The target was the Fe/B12 periplasmic-binding domain-containing protein from Solitalea.

Target sequence: MHNREQLLGSVSVEIREDLETRIDIIEHKLKYVTDKPVIAIVESLVPFKLAVVNNELVSLVGGSVVESSAINSWEDMKAIDPEIVVFALKGFDIPKTLSAVFEQVPMELLGQLFATKSNRLYIVNPENFYGASGAALVDHLELMAEIINPKQFYFGFEGEGWVKLSV

Starting nanobody, numbered sequentially along the chain: QVQLQESGGGLVQAGGSLRLSCAASGRTGILLGMGWYRQAPGKERELVATILRGGSPYYADSVRGRFTIARDNAKNTVYLQMNSLNPEDTAVYYCNAYYLYADSDRGKSYWGQGTQVTVSS

The two are predicted to dock like this:
Amino acid sequence: MHNREQLLGSVSVEIREDLETRIDIIEHKLKYVTDKPVIAIVESLVPFKLAVVNNELVSLVGGSVVESSAINSWEDMKAIDPEIVVFALKGFDIPKTLSAVFEQVPMELLGQLFATKSNRLYIVNPENFYGASGAALVDHLELMAEIINPKQFYFGFEGEGWVKLSV
Amino acid sequence: QVQLQESGGGLVQAGGSLRLSCAASGRTGILLGMGWYRQAPGKERELVATILRGGSPYYADSVRGRFTIARDNAKNTVYLQMNSLNPEDTAVYYCNAYYLYADSDRGKSYWGQGTQVTVSS
């Protein structure tokens, strides 16, 4: 991680050291993880849109992202067939996202995804997902690490920061 | 067509408990999720708790640790155990369920008529 000063922002020395320690723990635990699952992050359902995210941040937490520019439909999503799908809908909290997914996603196509069959569909609160820095960014990194590598990480976000969607 | 019937509401003193039930009947497709919303006078309806098809519960922050949702699949019924009630929990509680039917590719939402919960101070 070569841009920690830009990521953490302007915080006190004690806060910065705590945040850097939390990031160091994530990086250390991932040393022994060989797989980097492919992740699609859904930013909007109508119109359908994947988030444009920093691949370096996703790589830091043990994953890789699909190229979002070529994916404009659920059919495109099925063709890529990502290992993990995260719904991070801008302007929505988790309850509103649950309703929107049930009402707006073609459930047969969703059910055909590898992520669905392997029980790796997630809903998150998009607050701090887009444009976060400092402590909020580190919380987001820990949340994503927990989603991506649940055998390596336990931060206690299940039911609060993320919900697993079984369909 | 699904019909949802709530029961278990009423008047209770602060600190008390109530158990709400919601039974689903009729043509019940594949359940996606089932749970409870509430609406107090002058406020927007808000999620209280939901339980997804895979059994994972979700709770609003205001009720976490005090309320427990559980589902009995054999009876097509969801329960909300409400402990440590306070006057701010006073509202009409609505059962909500999402079902998927073979002739549709989207979930369909169903609502009960609501049951009043009143918590006196």

All structures and outcomes described here were predicted by a model, and none was measured experimentally.

## Variant 1: Y98E

With Y98E, in CDR3, predicted binding fell sharply. Tyr98 had packed against Ser99, Phe102 and Glu103 on a target helix and hydrogen-bonded to the serine and the glutamate. The variant could not be placed on the target with confidence, so its contacts were unknown. Replacing an aromatic ring with a negative charge beside the target's Glu103 plausibly both removed packing and introduced repulsion.

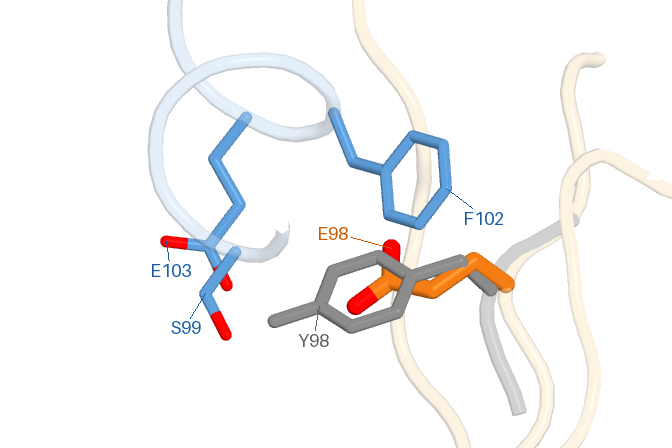
Y98E beside target Ser99, Phe102 and Glu103, with the old side chain in gray, the new one in orange and target residues in blue. The close-ups each come from a single predicted structure, whose polar contacts are dashed; some don't hold up in repeat predictions, and the text doesn't count them.

## Variant 2: R106P

Modelled binding deteriorated greatly after R106P, also in CDR3. Arg106 had lain along target residues Glu103 to Pro106, with a hydrogen bond to the backbone of Gln104. Again, no reliable binding mode emerged. Proline restricts the backbone, which this particular version of the loop may have accommodated poorly, but the cause remained uncertain.

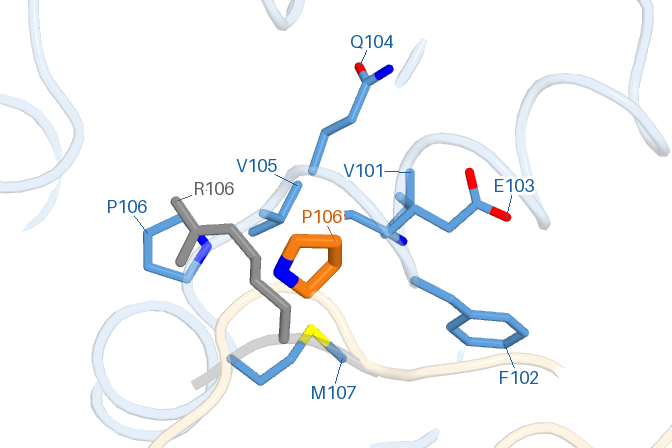
R106P laid onto the earlier design's pose, with target residues Val101 to Met107.

## Variant 3: G107A

The interface of G107A was predicted to be better than that of the parent sequence. Gly107, in CDR3, had formed a backbone-to-backbone hydrogen bond with target Phe102. Alanine kept this bond and also packed against the phenylalanine. The added methyl group probably supplied useful nonpolar contact and may have steadied the loop.

CDR2 contacts shifted too. Binder Leu52 exchanged target Phe102 and Leu165 for Val163, while binder Arg53 gained contact with Ser166 and lost its hydrogen bond to the Val167 backbone. G107A was carried forward.

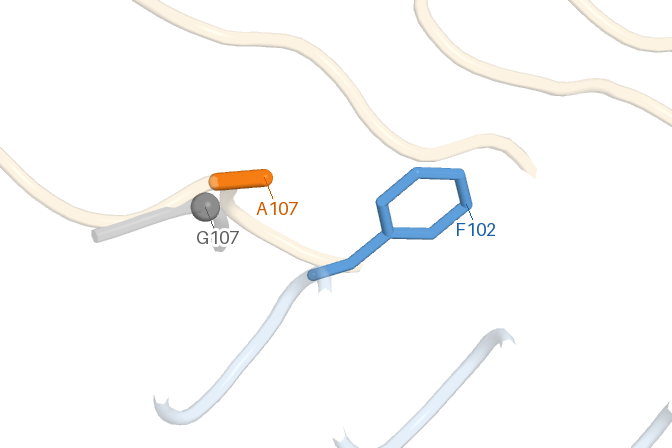
G107A beside target Phe102.

## Variant 4: Y58W

The CDR2 substitution Y58W gave a predicted tighter binder than the parent sequence. Tyr58 had rested on target Ile94, Pro95, Gly159 and Val163. Tryptophan kept all but the glycine contact and acquired no new partner. Its larger ring may have covered this hydrophobic patch, where a helix meets a strand, more completely. Y58W joined G107A in the parent sequence.

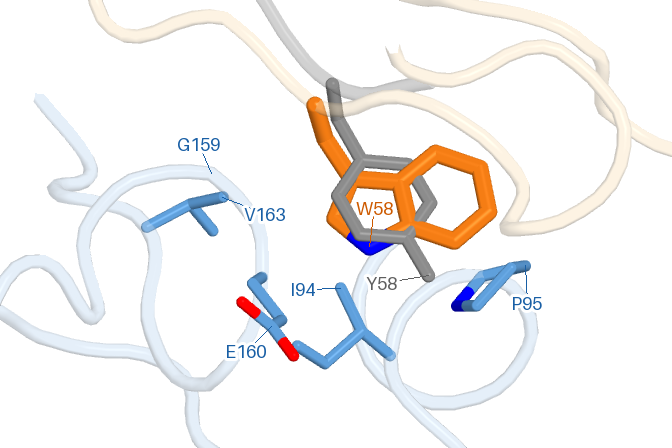
Y58W with target Ile94, Pro95, Gly159, Glu160 and Val163.

## Variant 5: P57I

The outcome of P57I was a predicted gain in binding. Pro57, in CDR2, had only grazed target Glu158, Gly159 and Val163, and isoleucine made similarly marginal contact with the last two. These contacts did not explain the gain, although removing proline may have relaxed the backbone next to binder Trp58. The parent sequence became P57I/Y58W/G107A.

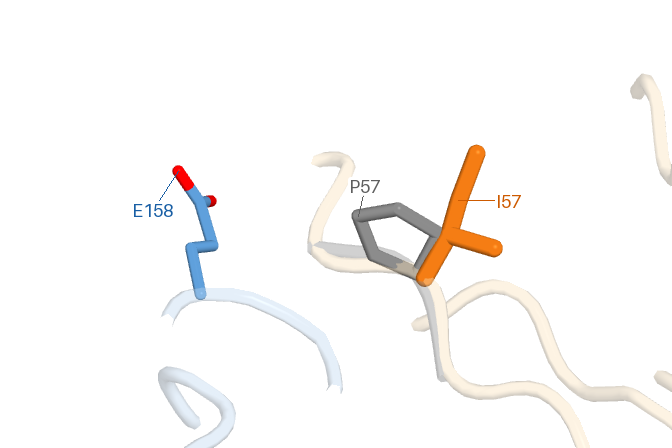
P57I near target Glu158.

## Variant 6: S56Y

For S56Y, in CDR2, computed binding was down by a large margin. Ser56 had packed against Lys164 on the target strand and hydrogen-bonded to its backbone. Tyrosine lost that bond, although it packed against target Glu158, Val163 and Lys164 and formed hydrogen bonds with Glu158 and Ser166.

Elsewhere, binder Leu32, Tyr37 and Leu52 gained contacts, but Leu52 left target Val163, Arg53 no longer packed on Ser166, and framework Arg64 lost its bond to the Gly159 backbone. The new contacts apparently could not compensate for disturbing the fit against the strand. Serine was retained.

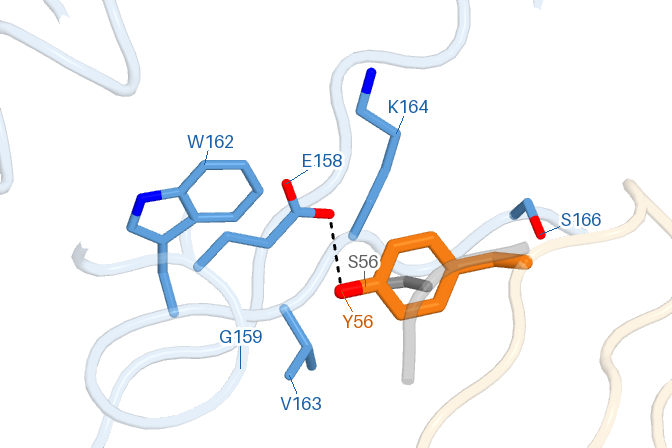
S56Y with target Glu158, Gly159, Trp162, Val163, Lys164 and Ser166.

## Variant 7: T50D

Predicted binding worsened markedly after T50D. Both threonine and aspartate at this CDR2 position made only slight contact with target Leu98. In CDR3, however, binder Asp105 lost its packing on target Pro106 and its hydrogen bonds to the backbone of Met107 and Glu108. A charge beside a hydrophobic surface may have been costly to shield from water, though the local contacts did not account for the distant losses.

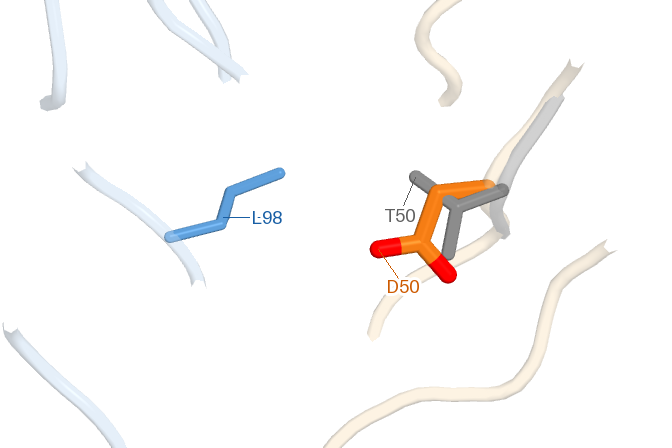
T50D near target Leu98.

## Variant 8: Y98L

The modelled interface of Y98L was worse than that of the parent sequence. In this background, Tyr98 packed against target Phe102 and Glu103 and hydrogen-bonded to the latter. Leucine reached only Phe102, and binder Arg106 also lost contact with Glu103. Hydrophobicity alone therefore seemed insufficient, perhaps because leucine lacks the reach and flat face of a ring.

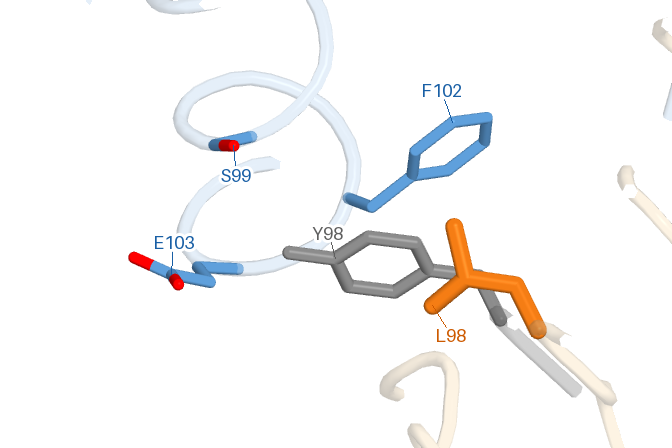
Y98L beside target Ser99, Phe102 and Glu103.

## Variant 9: S56D

S56D was predicted to bind far more loosely than the parent sequence. Aspartate still packed on target Lys164 and gained packing and hydrogen bonds with Ser166, but it lost serine's bond to the Lys164 backbone and brought a negative charge close to Glu158.

Binder residues 52 to 54 found new contacts along target Leu165 to Val167, yet Leu52 again left Val163, Arg53 stopped packing on Ser166, and Asp105 parted from target Pro106. Repulsion may have contributed, but the losses shared with the uncharged tyrosine suggested that serine's small size and its hydrogen bond were the common requirement.

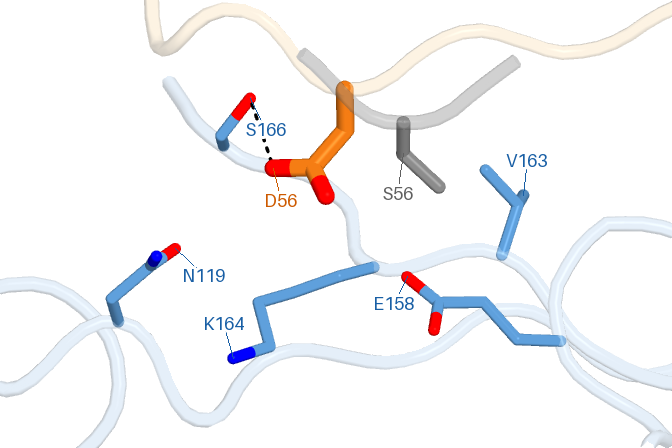
S56D with target Asn119, Glu158, Val163, Lys164 and Ser166.

## Variant 10: D105E

The outcome of D105E, in CDR3, was no real change in predicted binding. Glutamate preserved the packing on target Pro106 and the backbone-to-backbone bond with Met107. It gave up aspartate's additional hydrogen bonds to the backbone of Met107 and Glu108, but also avoided the close approach to the negative charge of Glu108. These effects may have cancelled, and the parent sequence was kept.

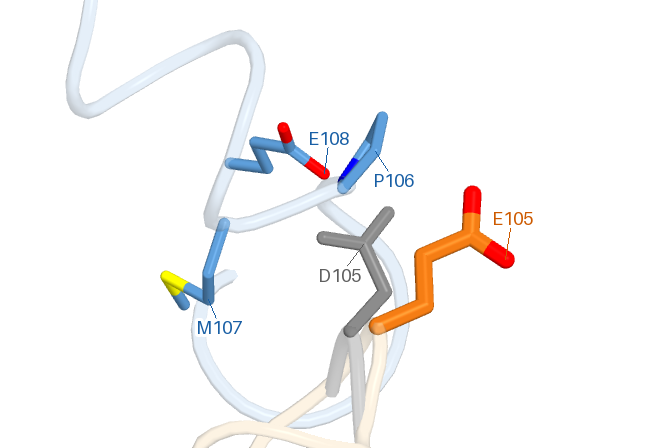
D105E with target Pro106, Met107 and Glu108.

## Variant 11: G54H

With G54H, predicted binding dropped steeply. Gly54, in CDR2, had scarcely contacted target Ser166, whereas histidine packed against it and formed a hydrogen bond. Neighbouring binder Arg53 traded its packing on target Val167 for a bond to that residue's backbone. These changes did not explain so large a loss. Possibly the loop needed a backbone conformation that glycine adopts more readily than other residues.

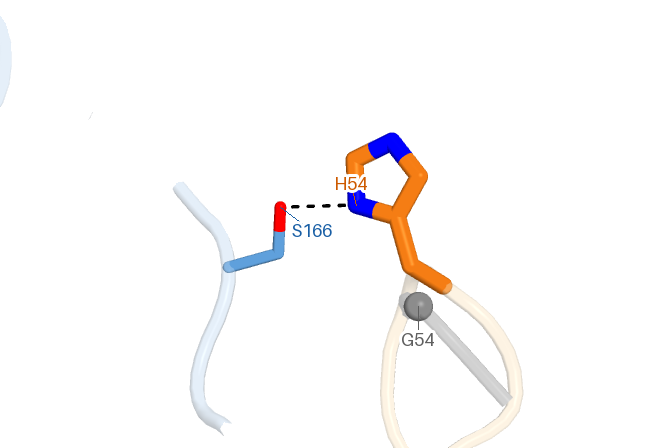
G54H beside target Ser166.

## Variant 12: R106P

When R106P was introduced into the current parent sequence, modelled binding remained comparable. Proline packed on target Glu103, Gln104 and Val105, but lacked arginine's contact with Pro106 and its bond to the Gln104 backbone. Binder Leu32 and Asp105 gained packing on target Met107, while Asp105 lost its backbone-to-backbone bond with that residue.

The contrast with variant 2 indicated that tolerance of proline depended on the background. The adjacent Ala107 might have helped, but the parents differed by P57I/Y58W/G107A together, so no single substitution could be credited. Arginine was retained.

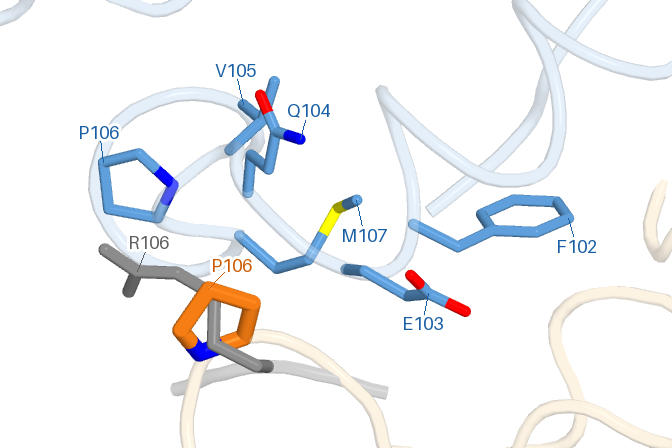
R106P with target residues Phe102 to Met107.

## Variant 13: Y98F

The predicted interface of Y98F was about equal to that of the parent sequence. Phenylalanine lost the hydrogen bond to target Glu103 but kept the packing on Phe102 and Glu103 and added contact with Ser99. Taken with the glutamate and leucine variants, this suggested that the aromatic ring mattered and the hydroxyl was dispensable. Tyr98 stayed in place.

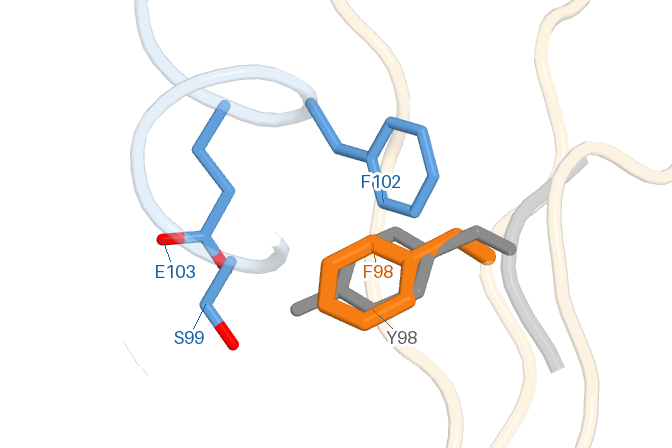
Y98F beside target Ser99, Phe102 and Glu103.

## Variant 14: W58V

W58V yielded a much looser binder than the parent sequence in the prediction. Valine still touched target Ile94 and Val163 and picked up Leu98, but lost Pro95. Binder Leu52 and Ser56 also lost their packing on target Val163 and Lys164, respectively, and Arg64 lost its bond to the Gly159 backbone. The order of tryptophan, tyrosine and valine implied that a broad ring both covered the patch and helped to position its neighbours.

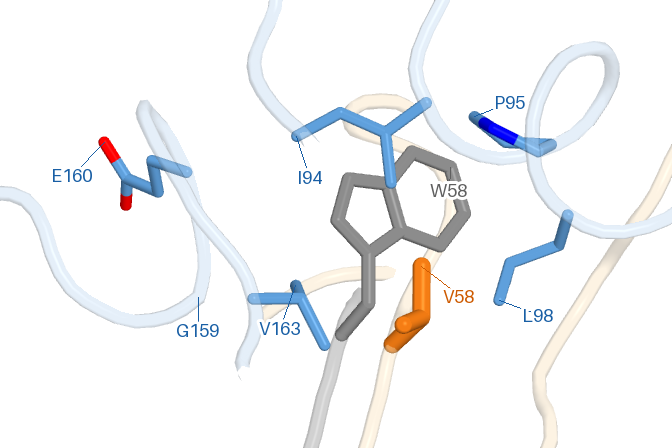
W58V with target Ile94, Pro95, Leu98, Gly159, Glu160 and Val163.

## Variant 15: R106K

The outcome of R106K was essentially unchanged computed binding. Like proline, lysine packed on target Glu103, Gln104 and Val105 without arginine's Pro106 contact or its bond to Gln104. Neither interaction appeared essential in this background, and the substitution was not adopted.

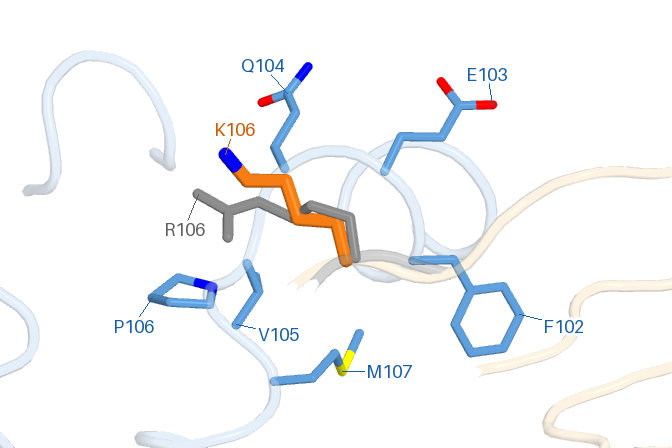
R106K with target residues Phe102 to Met107.

## The resulting design and the target's preferences

The best design was P57I/Y58W/G107A. It had a confidently modelled interface and was predicted to bind far better than the starting nanobody.

Final sequence: QVQLQESGGGLVQAGGSLRLSCAASGRTGILLGMGWYRQAPGKERELVATILRGGSIWYADSVRGRFTIARDNAKNTVYLQMNSLNPEDTAVYYCNAYYLYADSDRAKSYWGQGTQVTVSS

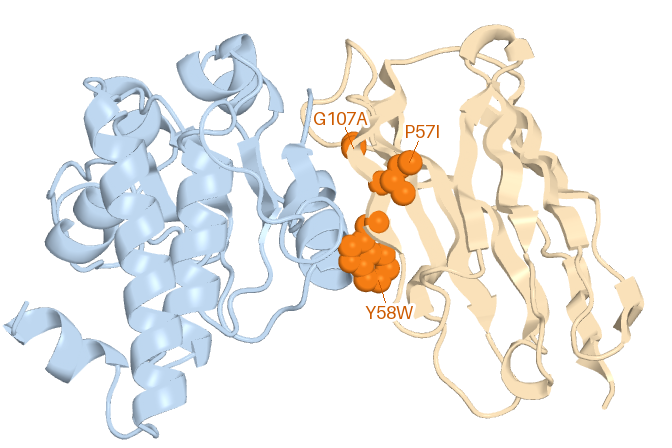
The final complex, with the target in pale blue, the binder in pale orange and side chains that differ from the start as orange spheres.

The predictions favored an aromatic side chain at each of two sites: tryptophan at binder position 58, over target Ile94, Pro95 and Val163, and tyrosine or phenylalanine at position 98, against target Phe102 and Glu103. They preferred alanine to glycine at binder position 107, where it added packing on Phe102, and isoleucine to proline at position 57, for reasons that remained unclear. Binder Leu32, Leu47, Leu52 and Leu100 supplied further nonpolar contact, and Arg53 and Arg64 lay against target loops, but none was varied.

In CDR2, the predictions favored keeping Thr50, Gly54 and Ser56, the last bonded to the backbone of target Lys164. Binder position 105 accepted either acidic residue, and position 106 accepted lysine or, in the improved background only, proline. The changes they disfavored were acidic residues at binder positions 50, 56 and 98, bulky residues at 54 and 56, and smaller aliphatic residues in place of either aromatic ring.